# Minibinder mutations against an Xre/MbcA/ParS-like antitoxin domain

This site mixes greasy side chains with charged ones and with loops whose backbone offers hydrogen bonds. A binder must cover the nonpolar surface without stranding polar groups away from water. The target is an antitoxin Xre/MbcA/ParS-like toxin-binding domain-containing protein from Verrucomicrobiota, and the partner is a 72-residue minibinder. All structures here, and all verdicts on binding, come from computation rather than experiment.

Target sequence: MATALKTRKRSARPALAGTFRFAHRGAHDYSGLLQHYRNTFRLPQPLLVRLTGFSPRSVAKWSQGEPPSAKQEKALVEMDRLLDGLARVMEPAQVGRWLKQPNSAFDGSTPLQVVERGELDRIWRMLYDLESGQPG

Starting binder: EEEEEDTAEEIEEKFKRMLETVRKNPVMLPKAQKYIARFYRKAERLGSEELQRKMRRMYDELMEELRRAAEE

Modelled complex:
Amino acid sequence: MATALKTRKRSARPALAGTFRFAHRGAHDYSGLLQHYRNTFRLPQPLLVRLTGFSPRSVAKWSQGEPPSAKQEKALVEMDRLLDGLARVMEPAQVGRWLKQPNSAFDGSTPLQVVERGELDRIWRMLYDLESGQPG
Amino acid sequence: EEEEEDTAEEIEEKFKRMLETVRKNPVMLPKAQKYIARFYRKAERLGSEELQRKMRRMYDELMEELRRAAEE
Repeated sequence: MATALKTRKRSARPALAGTFRFAHRGAHDYSGLLQHYRNTFRLPQPLLVRLTGFSPRSVAKWSQGEPPSAKQEKALVEMDRLLDGLARVMEPAQVGRWLKQPNSAFDGSTPLQVVERGELDRIWRMLYDLESGQPG
Repeated sequence: EEEEEDTAEEIEEKFKRMLETVRKNPVMLPKAQKYIARFYRKAERLGSEELQRKMRRMYDELMEELRRAAEE
């Protein structure tokens, strides 16, 4: 009895996971993550392309379930940290619009332009001024 | 968890910077209310009525500015 159903094993697959890189990626649903960004943060694919600097083709592949490379995953983690930071100071649904609006804190540049220029530290400083003015 | 006490001058300066960020990003005002409340509690614990008056004045001026901008 146990034999036939131990193959239900799904266990045989996990034992072989060390030979398949996808087993380590199975905990990440990148297509679902991008859907979340689109729906919750109002970040459709064109905006994600600009925000990350990756090609539209790469973003489209992730939307279809293809896993990112390790380098791409690191960049996605960094973007996710930024979005989490923005969600602490505004409603997530406002983030997409905020990224696209000219902003006097950036001398008329949009926050998205600030990211594209590699000046992300200016956004982190803004969040710090808002939050860290409250010790404890 | 233990807080280091800021001076009245430090509290005032940090509050000004926070309000300036909100002025430039009005979308942040709703979630900034909790930080504003914490600043008022800090000023109250310090016992400085002058600081509390300055902070209320700064806040009221910001709200008036944002209200006028919304009407135009």

Each step mutates the baseline, the best design so far. Mutations are always in the binder, and residues numbered 87 or higher belong to the target.

## Step 1: R17->K, M28->I

Predicted affinity falls. In helix 2, M28 lies against target V89, M90, W98 and L130, whereas the shorter, branched I28 misses W98. K17 in helix 1 gains a salt bridge to D129, but binder M18 loses L130. Poorer nonpolar packing may outweigh the new charge pair.

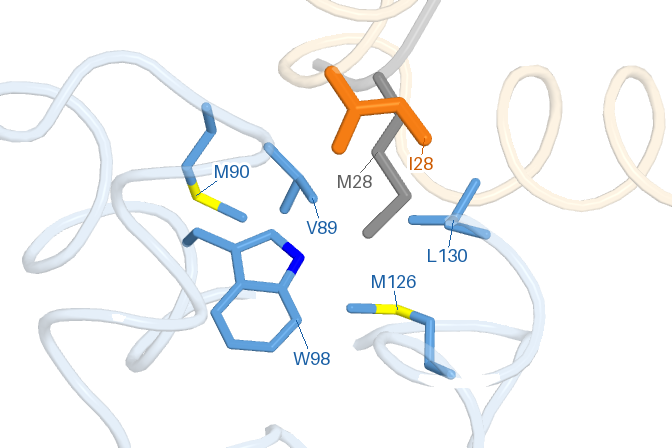
M28->I near target V89, M90, W98 and L130, with the old side chain gray, the new one orange and target residues blue. Dashes in these pictures mark polar contacts in a single prediction; the discussion ignores those that don't recur across predictions.

## Step 2: D6->Y, V27->A, F39->Y

The variant scores below the baseline. V27 in helix 2 covers target M90 and Q94, which the smaller alanine only grazes. Y39 likewise loosens contact with G133, while loop position 6 has no lasting contact either way. Thinner packing is the likely cost.

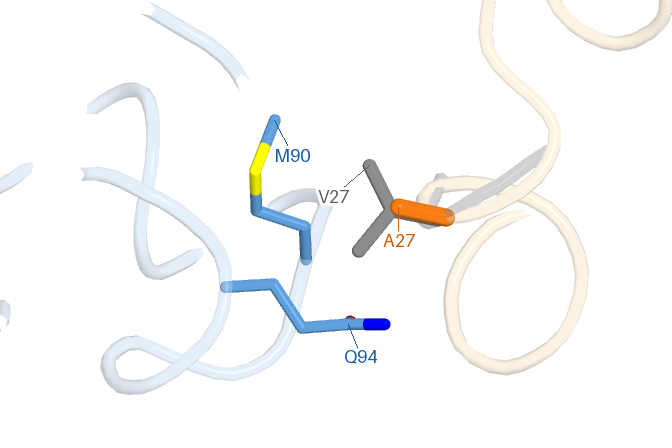
V27->A near target M90 and Q94, with the old binder overlaid on the new pose.

## Step 3: T21->V, M28->F, F39->Q

A large predicted loss follows, and the binder cannot be placed reliably. The original residues touch target M126 and L130 (T21), the patch around W98 (M28) and G133 (F39). A rigid ring may not fit where methionine bends, though no mutation is isolated.

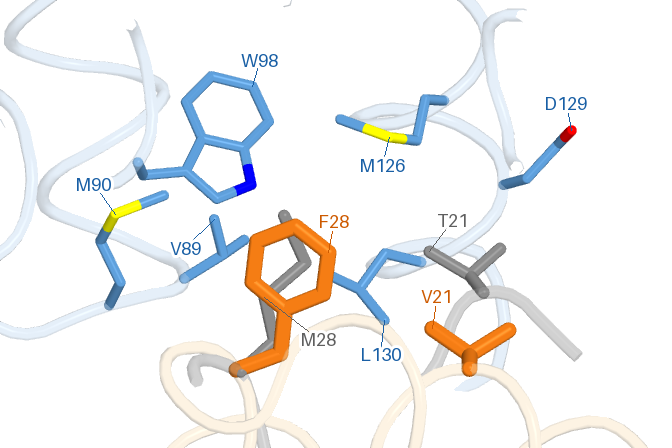
M28->F and T21->V near target V89, M90, W98, M126 and L130.

## Step 4: T7->S, A32->S, Y40->M

Predicted binding is essentially unchanged, and the baseline stays. Positions 7 and 40 make no stable target contact, and position 32 only brushes L130 as either alanine or serine.

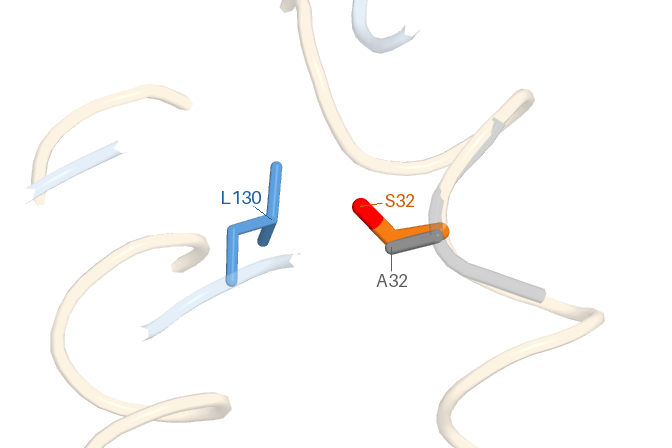
A32->S beside target L130.

## Step 5: M18->F, K31->H, R38->L

Predicted affinity falls sharply. K31 in helix 2 hydrogen-bonds to the backbone of target A87 and M90; the shorter histidine keeps the surrounding packing but loses those bonds, a possible contributor. F18 retains L130, and new contacts from L38 to G133, Q134 and P135 do not rescue the variant.

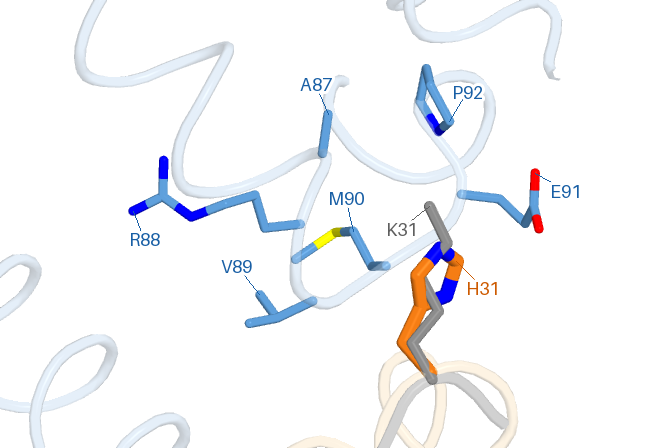
K31->H near target A87, V89, M90 and E91.

## Step 6: M18->D, N25->E, F39->L

Predicted binding is greatly reduced, with no dependable model of the complex. N25, in the loop between helices 1 and 2, hydrogen-bonds to target W98 and N103. Glutamate is longer and lacks its amide donor, while D18 would bring charge beside L130. Either could be costly, as could losing the F39 ring.

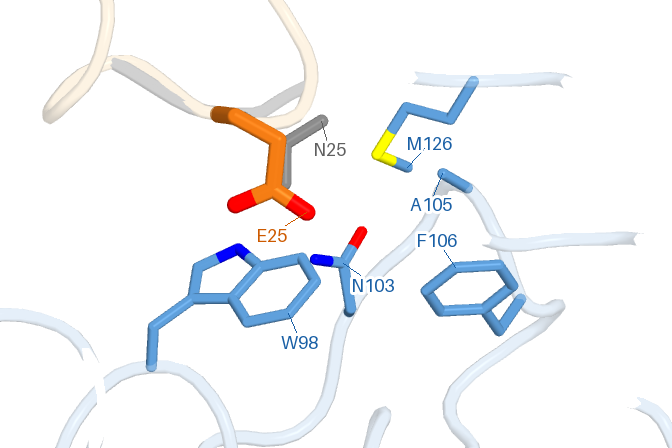
N25->E near target W98, N103 and M126, with the variant overlaid on the earlier pose.

## Step 7: M18->K, K31->Y, A32->I

The variant scores about level with the baseline and is not kept. Y31 gives up the bonds to A87 and M90 and instead touches V89, L130 and E131, while I32 skims Q134. K18 keeps L130 and hydrogen-bonds to the backbone of D129, L130 and S132, and binder R38 bonds to P135. These additions may offset the losses.

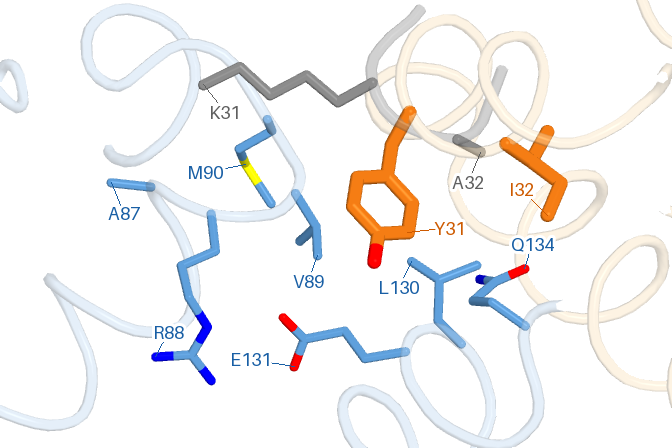
K31->Y and A32->I near target V89, L130, E131 and Q134.

## Step 8: E2->N, Y35->H

Predicted binding is improved, and both mutations enter the baseline. In helix 2, Y35 touches target L130 and E131, whereas H35 keeps only E131; binder T21 also loses M126. Position 2 is away from the interface. A smaller polar ring may suit the glutamate, but the contacts do not explain the gain.

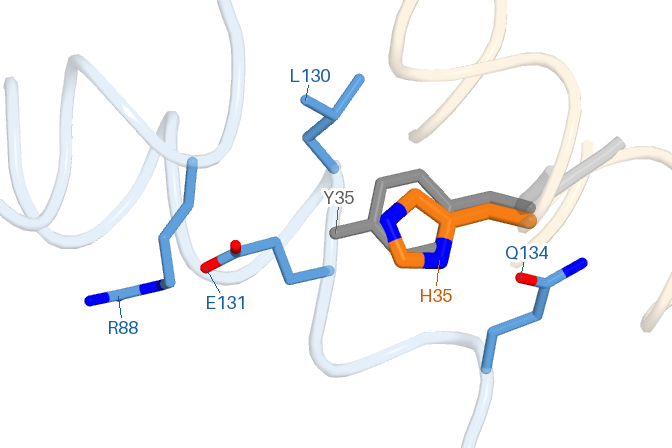
Y35->H near target L130 and E131.

## Step 9: N25->R, H35->Y

The result is a large predicted loss, with no trustworthy placement. Y35 merely restores a residue the starting complex accommodates, so suspicion falls on R25. Its long, charged chain probably cannot reproduce asparagine's close hydrogen bonds to target W98 and N103.

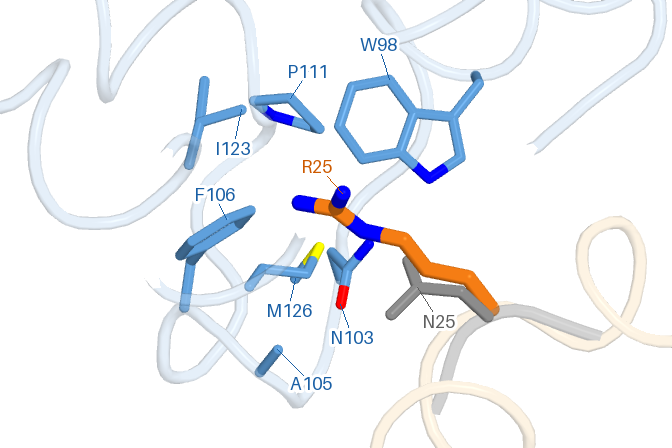
N25->R near target W98, N103 and M126, with the variant overlaid on the earlier pose.

## Step 10: T21->V, K24->H, S48->D

Predicted affinity rises, and all three mutations are carried forward. Near the end of helix 1, K24 only rests against target A105, whereas H24 hydrogen-bonds to S104 and the A105 backbone. V21 swaps a hydroxyl for a methyl and touches M126 as well as L130. Both plausibly help, though neither is tested alone. Loop position 48 stays clear of the target.

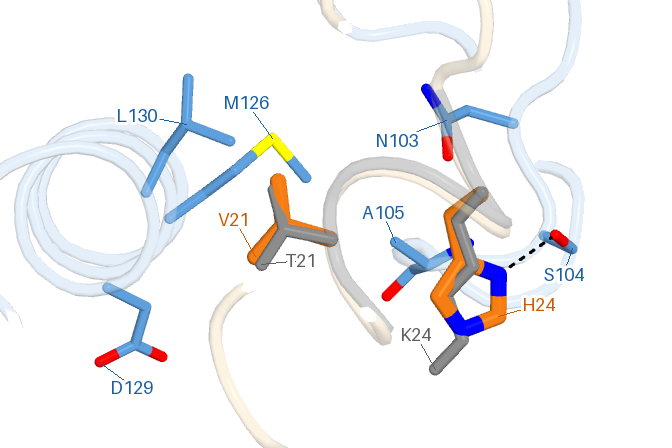
K24->H and T21->V near target S104, A105, M126 and L130.

## Step 11: K14->D, V27->K, K42->E

This variant scores far below the baseline, and its position on the target is uncertain. D14 shortens a helix 1 side chain that reaches G133 and Q134, K27 puts charge where valine covers M90, and E42 reverses a charge near Q134. Their effects cannot be separated.

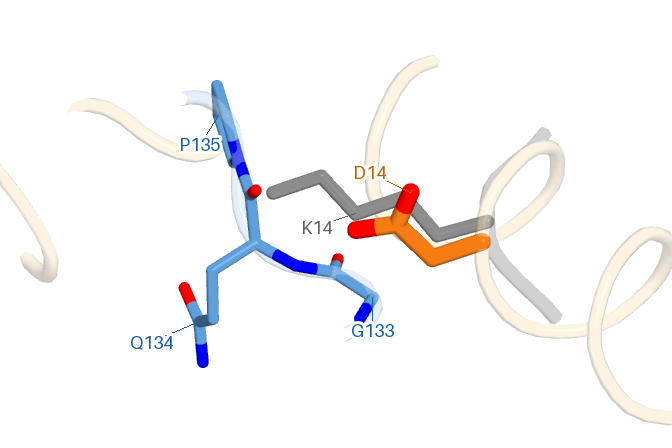
K14->D near target G133, Q134 and P135, with the variant overlaid on the earlier pose.

## Step 12: M28->I, R38->N

Predicted binding is strongly reduced. I28 again misses target W98, and here M90 too. In this baseline, R38 in helix 2 hydrogen-bonds to the backbone of E131 and S132, while asparagine only grazes G133. Both replacements appear to lack the necessary reach.

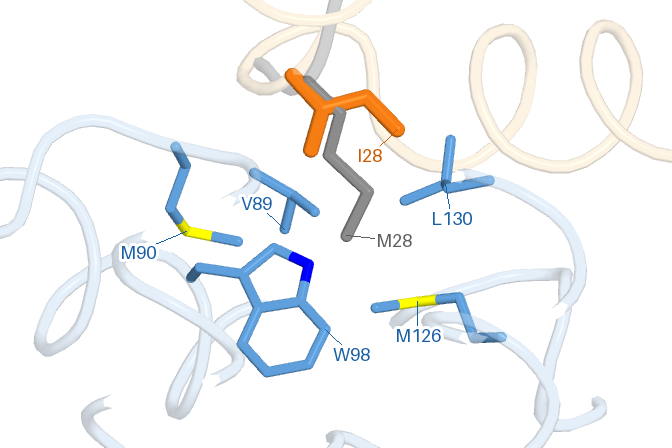
M28->I near target V89, M90, W98 and L130.

## Step 13: V27->L, K31->R

Predicted affinity holds about steady, so the baseline remains. L27 adds contact with target W98. R31 keeps the A87 backbone bond and trades the one to M90 for a salt bridge with E91. Meanwhile binder M28 loses M90 and F39 loses G133, perhaps cancelling any benefit.

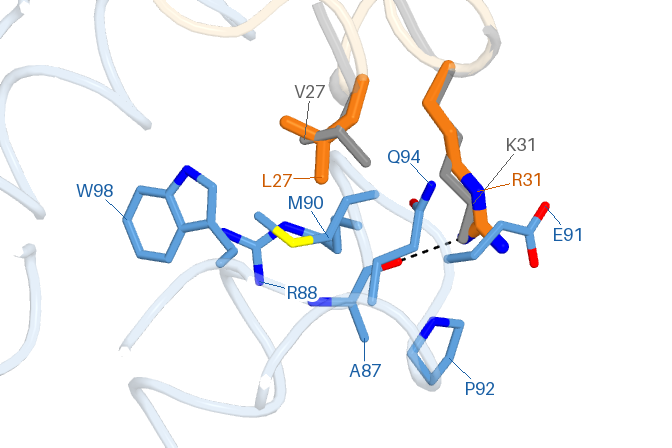
K31->R and V27->L near target A87, M90, E91, Q94 and W98.

## Step 14: N25->I, M28->E

Predicted affinity drops steeply. I25 touches target W98 and M126, but its side chain cannot hydrogen-bond. E28 abandons methionine's nonpolar contacts and sits near the like-charged E91. The binder shifts, with V27 leaving M90 and Q94, and new bonds from H24 evidently do not compensate.

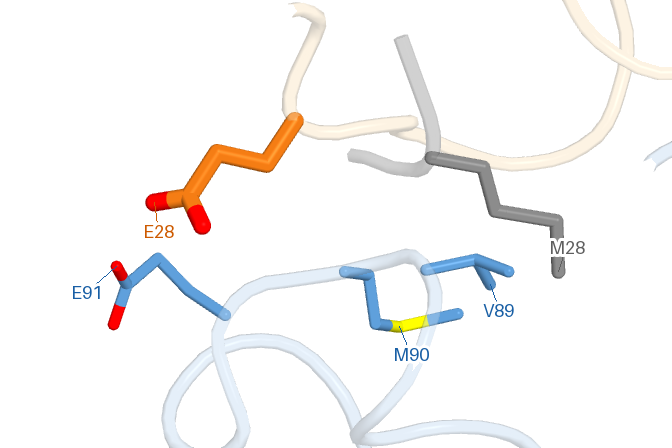
M28->E near target V89, M90 and E91, with the old binder overlaid on the new pose.

## Step 15: M18->T, N25->Y

The predicted loss is large, and no convincing complex emerges. Threonine offers target L130 less nonpolar surface than M18 does, and tyrosine is probably too bulky for asparagine's place beside W98 and N103.

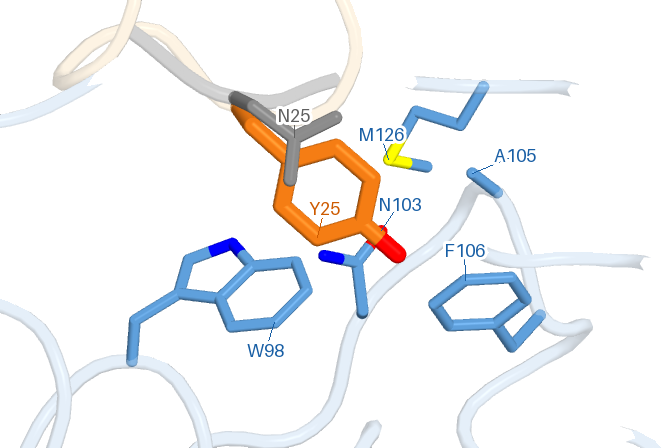
N25->Y near target W98, N103 and M126, with the variant overlaid on the earlier pose.

## Step 16: V27->F, K31->M

The pair scores far below the baseline. F27 adds contact with target W98, while M31 keeps V89 and M90 but cannot donate lysine's hydrogen bonds. Binder H24 also loses its A105 bond. Unlike in step 7, no new hydrogen bonds appear, which may explain the different outcome.

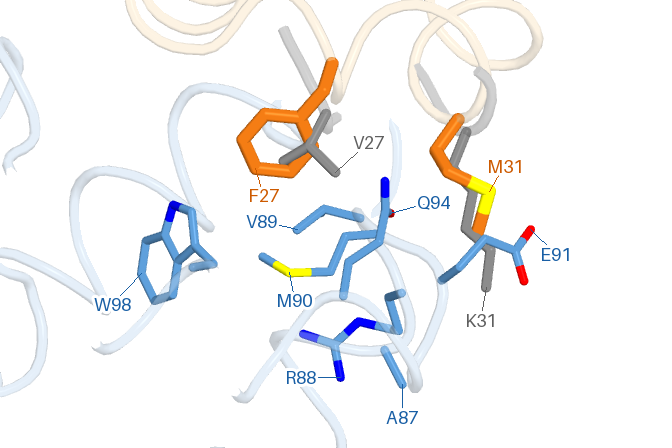
K31->M and V27->F near target A87, M90, Q94 and W98.

## Step 17: D6->N, V21->I, K42->S

Predicted binding is much reduced. I21 keeps target M126 and L130 and adds D129, while N6 and S42 lie near P135. Elsewhere, H24 loses its A105 bond, R17 its packing against D129, and H35 its packing against E131. The extra bulk at 21 may nudge the binder out of place, though this is not isolated.

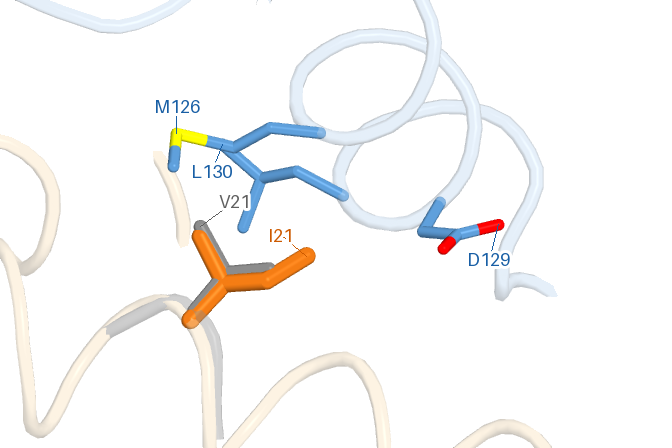
V21->I near target M126, D129 and L130.

## The resulting design

The best design comes from step 10 and carries E2->N, T21->V, K24->H, Y35->H and S48->D. It scores far above the start, with a confidently predicted interface.

Final binder: ENEEEDTAEEIEEKFKRMLEVVRHNPVMLPKAQKHIARFYRKAERLGDEELQRKMRRMYDELMEELRRAAEE

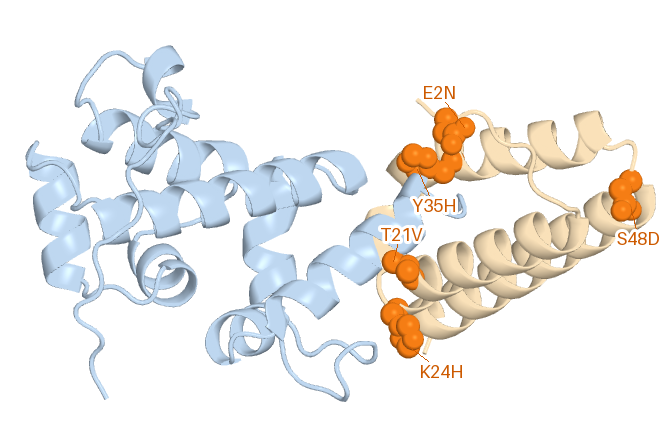
The final complex, with the target pale blue, the binder pale orange and side chains that differ from the start as orange spheres.

## What the target wants

The predictions favor a closely fitted nonpolar center: flexible M28 against target V89, M90, W98 and L130, compact V21 against M126 and L130, and a medium aliphatic residue at 27 over M90 and Q94. M18 also covers L130, though lysine is tolerated there in one combination.

Around this center they favor hydrogen-bonding side chains of the right length: N25 for W98 and N103, H24 for S104 and A105, lysine or arginine at 31 for the A87 backbone, and H35 and R38 for the backbone around E131. R17 pairs with D129, and K14 and F39 cover G133.

The changes to avoid are replacing N25 or M28, since every such variant scores lower, and removing backbone hydrogen bonds without supplying others. Extra bulk at 21 and alanine, lysine or phenylalanine at 27 are also suspect. Because mutations always come in groups, these preferences remain inferences.